The target is an XRE family transcriptional regulator from unclassified Lachnospiraceae.

Target sequence: MKEKPTNELDELLKNARPKDLDTYLKKNREYMADDKKAFYYYFKDVLDEKNIKLKDVYSFAGISESYGGQIIRMEKHSANRDTIIKLCIAGHFSWDEMNRALKLYGYNELYSKNTRDACIITAVNSRVFDFAKIDDMLTEQGLDRLYKE

Starting minibinder sequence: NEEQKLAKILFALYNAAYDFLDENGLSTKSEPFKEFEKLYEKYKASGKEEDKQEVIQFLKELAASQ

The two are predicted to dock like this:
């Protein structure tokens, strides 16, 4: 997954005219936050780096391969935020990796001042990738479970 | 649902194997993890109790080798 600072893109657009737009989009497609494929490529890149199989991630998150493939490619389905969080946990994503994945899918990052998010952050920072243990943490705080039966 | 029950067990086994790797500074390319994967995939395919116990026994042997 490639990154380019937003301020760098802002500078390119500062002097762009309508006729320059097509060139800007073609040259910067891989940096665009609303590119439907950005999430898929990033998610695959993180799993490849960790040597974790995509089929296993779907299974761990309780999602069929067919549905999982559609939601990570952002095709006919849009997964809710908890589903993306579950996929990331199943893939052993760090807090930073989860935030990037959430942002690419169009969701708010995990925020330390949100109690439910803080529980999830604590779990992944402690390498707790066990949904039962995470849900125990959540229910102890009176919060909705992440992995539903 | 039997599929979800199997997936929960598989994830727990997978996480135990990753904990072993982390504790011992090993990668997923290591021989212990390759052997784990063979037994894990066998259990995943069959869902049989004897295959599950084979994975568990292997993980116990790994933990004991520490």
């Amino acid at each position: 997954m490639k990154e380019k600072p937003t301020n760098e893109l802002d500078e390119l657009l500062k002097n762009a005219r309508p006729k320059d737009l097509d060139t800007y989009l073609k040259k910067n497609r891989e940096y665009m936050a609303d590119d439907k494929k950005a999430f898929y490529y990033y998610f695959k890149d993180v799993l490849d780096e960790k040597n974790i199989k995509l089929k296993d991630v779907y299974s761990f998150a309780g999602i069929s391969e067919s549905y999982g493939g559609q939601i990570i490619r952002m095709e006919k389905h849009s997964a809710n935020r908890d589903t993306i969080i579950k996929l990331c946990i199943a893939g052993h994503f760090s807090w930073d990796e989860m935030n990037r994945a959430l942002k690419l899918y169009g969701y708010n990052e995990l925020y330390s001042k949100n109690t439910r998010d803080a529980c999830i952050i604590t779990a992944v920072n402690s390498r707790v990738f066990d949904f039962a243990k995470i849900d125990d943490m959540l229910t102890e705080q009176g919060l909705d479970r992440l992995y539903k039966e | 649902n039997e599929e979800q029950k199997l997936a929960k067990i598989l994830f727990a086994l997978y996480n135990a194997a990753y904990d072993f790797l982390d504790e011992n500074g090993l990668s997923t390319k290591s021989e212990p993890f390759k052997e784990f994967e063979k037994l894990y995939e066998k259990y995943k395919a069959s869902g049989k109790e004897e295959d599950k116990q084979e994975v568990i026994q292997f993980l116990k042997e790994l933990a004991a080798s520490q």

All structures and binding effects here are computed predictions, not measurements.

## Variant 1: F11N

Q: What happens when F11, in the binder's first helix, becomes asparagine?

A: F11N is predicted to destabilize the complex relative to the starting design, which remains the running best. F11 nestles against target F60, A90, F129 and F131, whereas the variant has no reliable placement. A small polar amide is probably a poor match for this hydrophobic cluster.

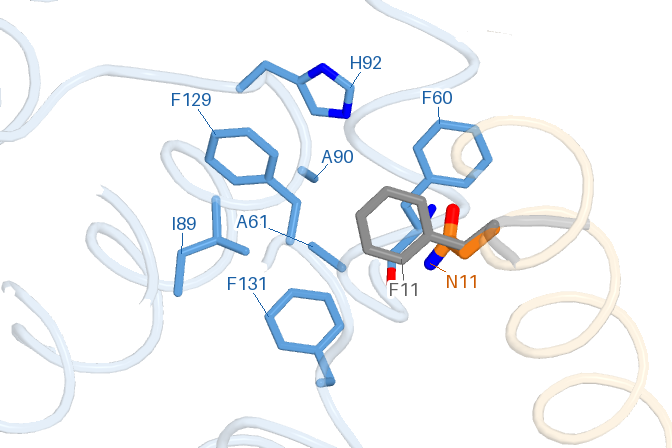
F11N laid onto the earlier pose near target F60, A90, F129 and F131, with the old side chain gray, the new one orange and target residues blue. Only one of the repeated predictions is pictured each time, with dashes for its possible hydrogen bonds; only those that persist from model to model count as bonds in the text.

## Variant 2: E41L

Q: How does leucine fare in place of E41, in the binder's second helix?

A: E41L is predicted to be very damaging and is dropped. E41 lies near target D56, another negative charge, so removing the acid might seem helpful. Yet the variant's binding arrangement is uncertain, and that contact does not explain the loss.

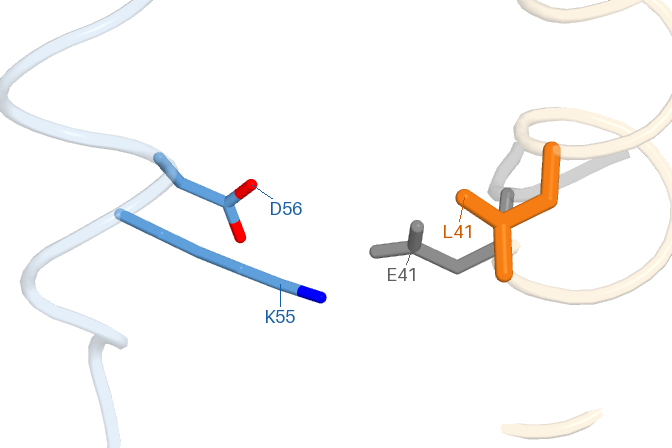
E41L beside target K55 and D56.

## Variant 3: Y18Q

Q: What if glutamine replaces Y18 in the binder's first helix?

A: Y18Q is predicted to be damaging, leaving the running best unchanged. The tyrosine rests against target I52 and H92; with glutamine, no dependable pose emerges. Glutamine can still form hydrogen bonds, but probably cannot replace the ring's broad packing surface.

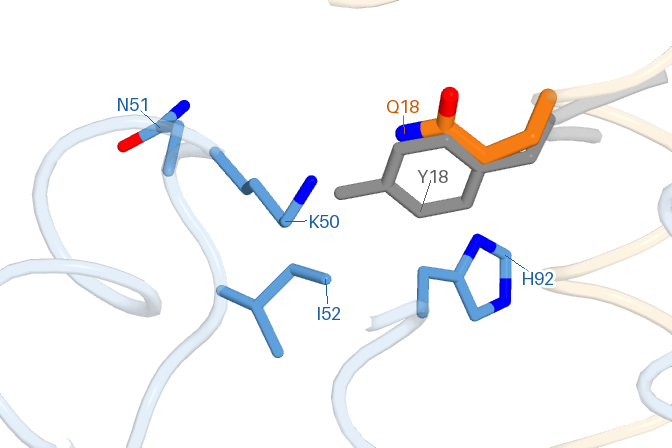
Y18Q with target K50, N51, I52 and H92.

## Variant 4: F11D

Q: What does aspartate do at binder position 11?

A: F11D is predicted to destabilize the complex greatly and is not kept. It removes the ring that meets target F60, A90, F129 and F131, and the binder's placement becomes unclear. Burying a carboxylate there would likely strip away its water without offering a compensating charge.

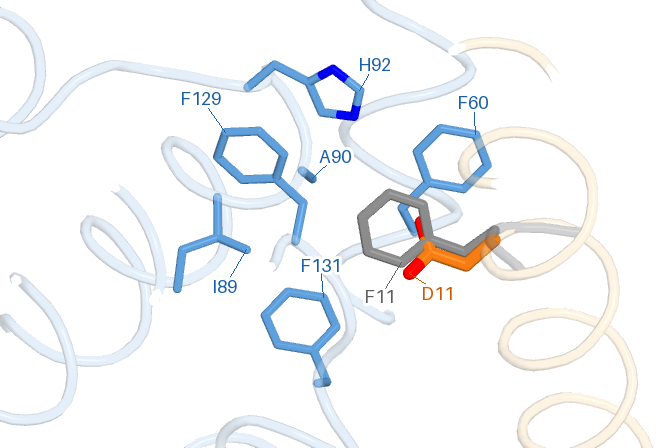
F11D overlaid on the earlier pose, among target F60, A90, F129 and F131.

## Variant 5: F11Q

Q: And glutamine at the same binder position?

A: F11Q is predicted to be highly damaging, so phenylalanine stays. No trustworthy contacts replace those with the target's hydrophobic cluster. Glutamine is neutral and longer than asparagine, which suggests that extra reach cannot make up for a polar tip and a missing ring.

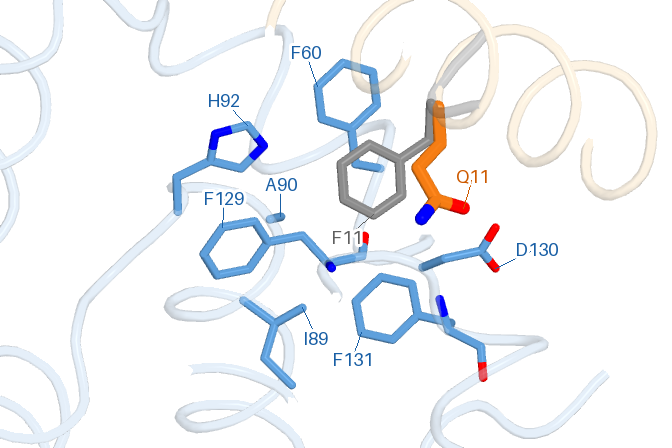
F11Q on the earlier pose, with target F60, A90, F129 and F131.

## Variant 6: K44M

Q: What follows from exchanging K44, in the binder's second helix, for methionine?

A: K44M is predicted to destabilize the complex severely and is discarded. K44 forms a salt bridge with target D56 while lying near the positive target K55. The variant cannot be placed with confidence, but the result suggests that the attraction outweighs the repulsion: methionine has similar length and no charge.

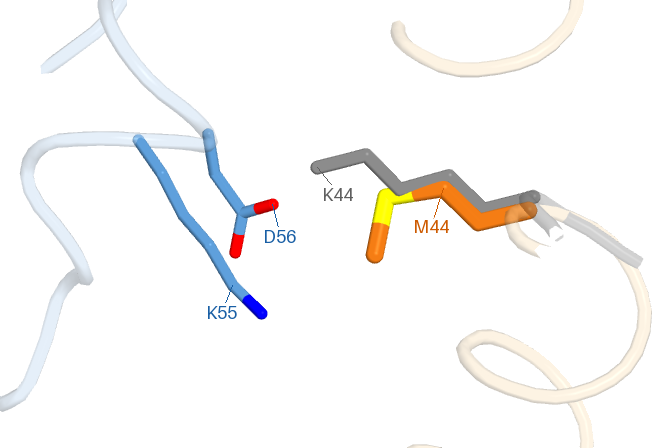
K44M laid onto the earlier pose, beside target K55 and D56.

## Variant 7: L10N

Q: How does the design respond to asparagine at L10, in the binder's first helix?

A: L10N is predicted to be damaging, and leucine is retained. L10 only grazes target F60, yet the variant lacks a reliable pose. So slight a contact explains little; asparagine's weaker tendency to form helices may contribute.

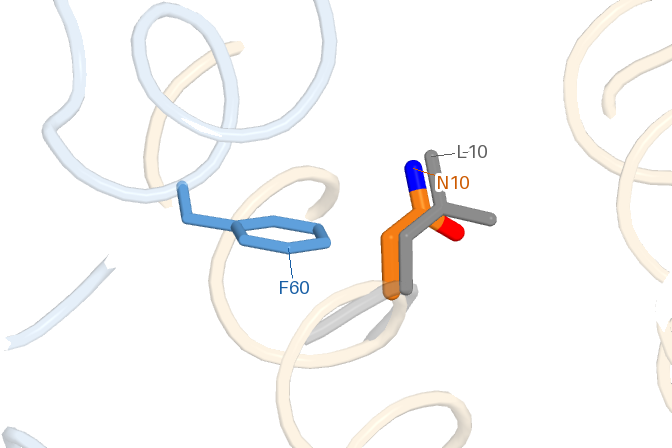
L10N next to target F60.

## Variant 8: A7D

Q: What if A7, earlier in that binder helix, becomes aspartate?

A: A7D is predicted to be very damaging and is set aside. Alanine makes glancing contact with target S59 and F60, while the variant's contacts are uncertain. A larger, charged group may be hard to accommodate so near the target surface.

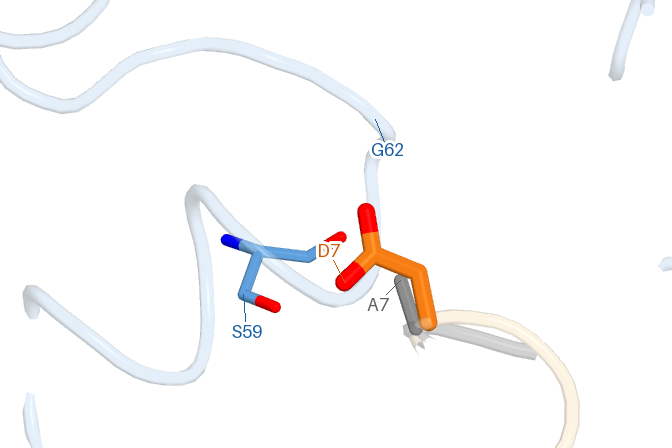
A7D superimposed on the earlier pose, near target S59 and G62.

## Variant 9: L10Q

Q: What is the effect of glutamine at binder position 10?

A: L10Q is predicted to destabilize the complex strongly, so the running best stands. The light touch on target F60 gives way to an unresolved binding arrangement. Glutamine suits helices better than asparagine, so helix preference cannot explain both losses. Leucine's hydrophobic character may be what matters, perhaps for the binder's own fold.

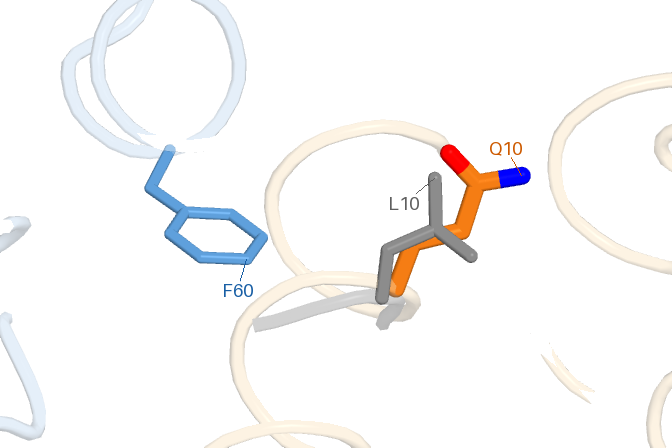
L10Q on the earlier pose, alongside target F60.

## Variant 10: N15D

Q: What happens when N15, in the binder's first helix, trades its amide for an acid?

A: N15D is predicted to be severely damaging and is not carried forward. N15 makes hydrogen bonds to target H92 and the backbone of target F129; the variant has no convincing placement. Aspartate has nearly the same shape, so the likely cause is the lost hydrogen bond donor, the added charge, or both.

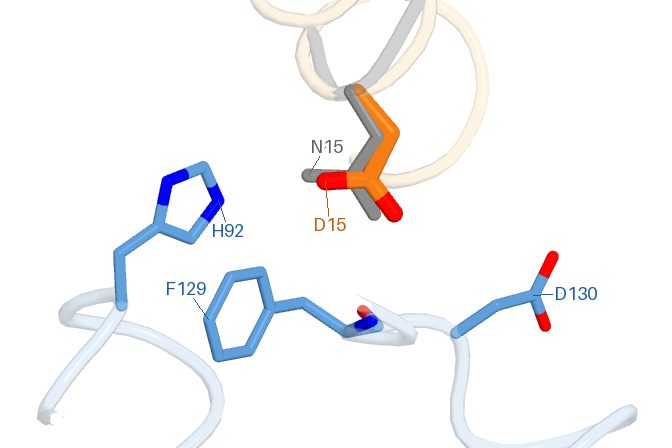
N15D overlaid on the earlier pose, with target H92, F129 and D130.

## Variant 11: Y18A

Q: How does alanine compare with tyrosine at binder position 18?

A: Y18A is predicted to destabilize the complex greatly, and tyrosine stays. The ring lying against target I52 and H92 is gone, and the pose becomes doubtful. This loss exceeds the one with glutamine, consistent with a need for side-chain bulk here.

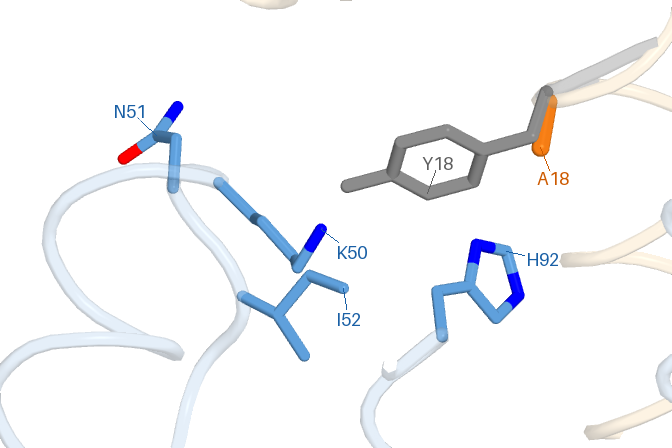
Y18A laid onto the earlier pose, near target K50, N51, I52 and H92.

## Variant 12: E41K

Q: What does reversing the charge at binder position 41 do?

A: E41K is predicted to be highly damaging and is rejected. In principle, lysine could turn repulsion from target D56 into attraction, but no reliable pose supports this. Both leucine and lysine fare poorly, suggesting a role for glutamate that its starting contacts do not reveal.

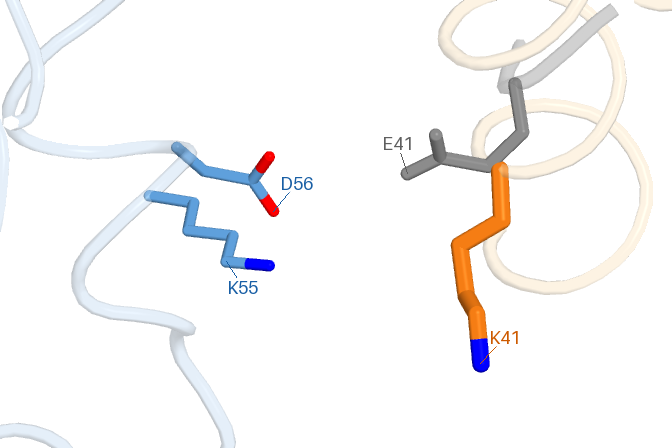
E41K with target K55 and D56.

## Variant 13: K44R

Q: What if arginine takes over from lysine at binder position 44?

A: K44R is predicted to be tolerated, with essentially no change, so the running best keeps lysine. R44 preserves the salt bridge to target D56 and stays near the like charge of target K55, now also leaning against it. Set beside K44M, this points to positive charge as the important feature.

Elsewhere, binder Y14 gains a hydrogen bond to the target N51 backbone, binder D22 settles against target R127, and binder E37 pairs with target K53. Binder T28 loses its hydrogen bond to target N51. Added contacts need not mean better predicted binding.

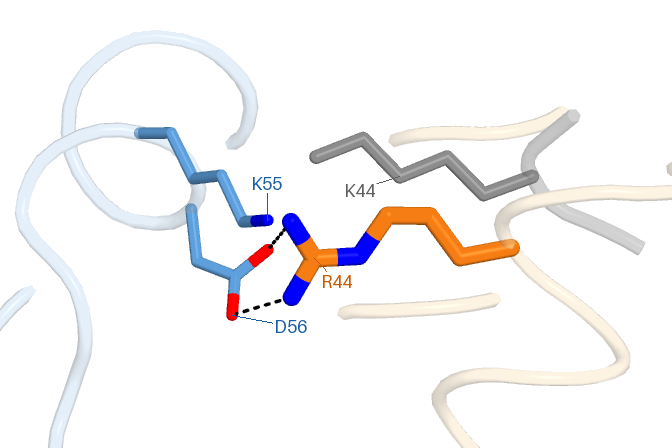
K44R beside target K55 and D56.

## Variant 14: F11W

Q: How does another aromatic residue, tryptophan, fare at binder position 11?

A: F11W is predicted to destabilize the complex severely and is dropped. Phenylalanine fits among target F60, A90, F129 and F131, but the tryptophan variant cannot be positioned reliably. Its larger ring system may not fit, implying that shape matters as well as hydrophobicity.

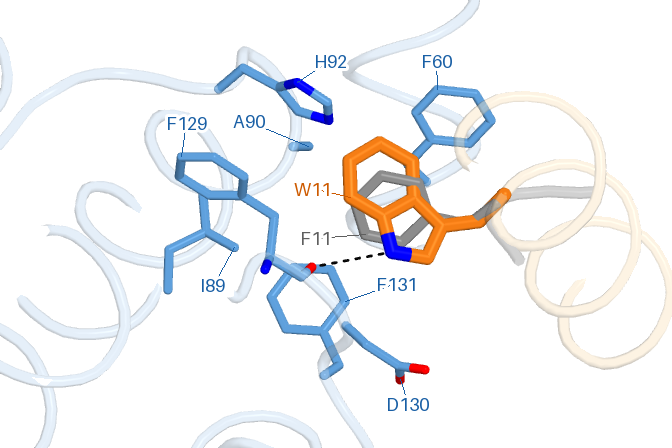
F11W among target F60, A90, F129 and F131.

## Variant 15: D22H

Q: What comes of replacing D22, in the binder's first helix, with histidine?

A: D22H is predicted to be highly advantageous and becomes the running best. D22 forms a salt bridge with target R127, whereas H22 lies against that arginine and binder D19 takes up the salt bridge. Binder Y14 also gains a hydrogen bond to the target N51 backbone.

Histidine's flat ring can pack well with arginine, so the gain may come from giving target R127 both a packing partner and a charge partner.

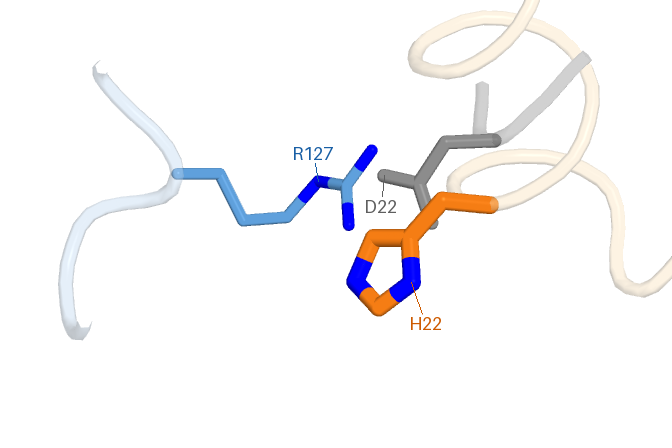
D22H next to target R127.

## Variant 16: K8R

Q: With D22H in place, what does arginine do at K8 in the binder's first helix?

A: K8R is predicted to be damaging and is not kept. K8 rests on target Y147, while R8 holds no consistent contact with the target. Binder A7 gains packing against target S59, apparently too little to compensate. Since the charge is preserved, lysine's slimmer shape may suit this site better.

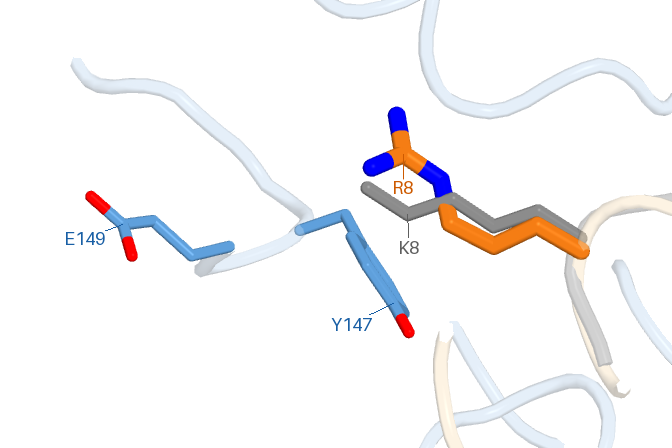
K8R with target Y147 and E149.

## Variant 17: F11N

Q: How does F11N behave in a binder that already carries D22H?

A: The substitution is again predicted to destabilize the complex, and the running best is unchanged. Packing against target F60, A90, F129 and F131 is lost, and the binder adopts a different pose, with N11 hydrogen bonding to the backbone of target K103. The shift suggests that F11 helps determine where the binder sits.

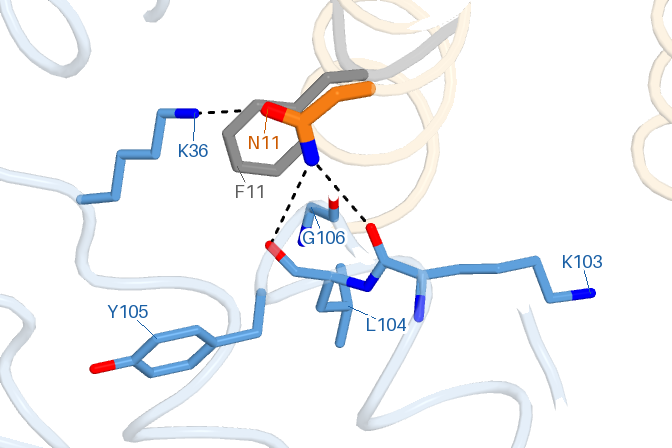
F11N with the old binder laid onto the new pose, near target K103, L104 and Y105.

## Variant 18: F33R

Q: What happens when F33, in the binder's second helix, becomes arginine?

A: F33R is predicted to stabilize the complex greatly and joins D22H in the running best. F33 only brushes target N51, whereas R33 makes a hydrogen bond to its backbone. Binder loop residue T28 exchanges packing on target N51 for a backbone hydrogen bond to it and settles against target K50. Binder E37 gains a salt bridge with target K53.

A long hydrogen bond donor probably suits this polar target loop better than a phenyl ring, although the neighboring adjustments may also contribute.

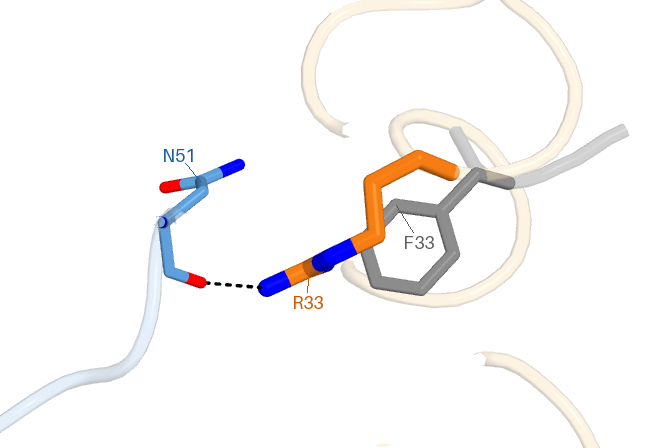
F33R beside target N51.

## What the predictions favor

The best design overall is D22H+F33R. Together, these substitutions are predicted to be highly advantageous over the start, and the interface is modelled with confidence.

Final sequence: NEEQKLAKILFALYNAAYDFLHENGLSTKSEPRKEFEKLYEKYKASGKEEDKQEVIQFLKELAASQ

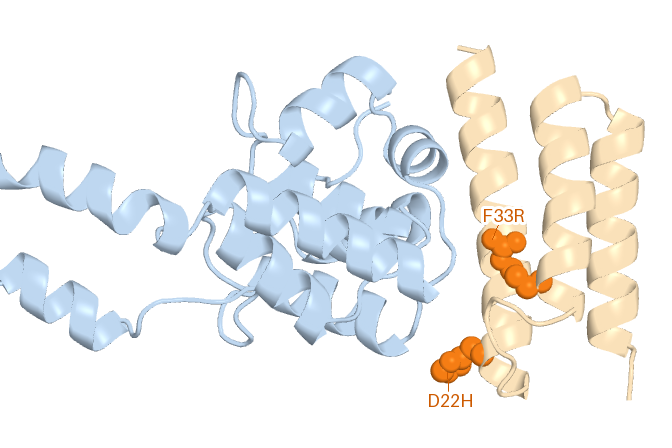
The final complex, with the target pale blue, the binder pale orange and the D22H+F33R side chains as orange spheres.

On the binder's first helix, the predictions favor phenylalanine at position 11, fitted against target F60, A90, F129 and F131. They also favor the amide of N15 for hydrogen bonding to target H92, and the ring of Y18 against target I52 and H92. Binder H22 supplies packing against target R127 while binder D19 supplies the opposite charge. Lysine is preferred to arginine at binder position 8, where it pairs with target E149 in the final model.

On the second helix, the predictions favor arginine at position 33 to reach the target N51 backbone, and a positive side chain at 44 for target D56. Glutamate is favored at 41, and its salt bridge to target K53 in the final model offers a possible reason. Binder Y14, D19, T28, E37 and Y40 all contact the target, but no substitution tests their importance.

The predictions argue against polar or oversized residues at binder position 11, smaller ones at 18, aspartate at 7 or 15, polar amides at 10, and giving up the existing charges at 41 or 44.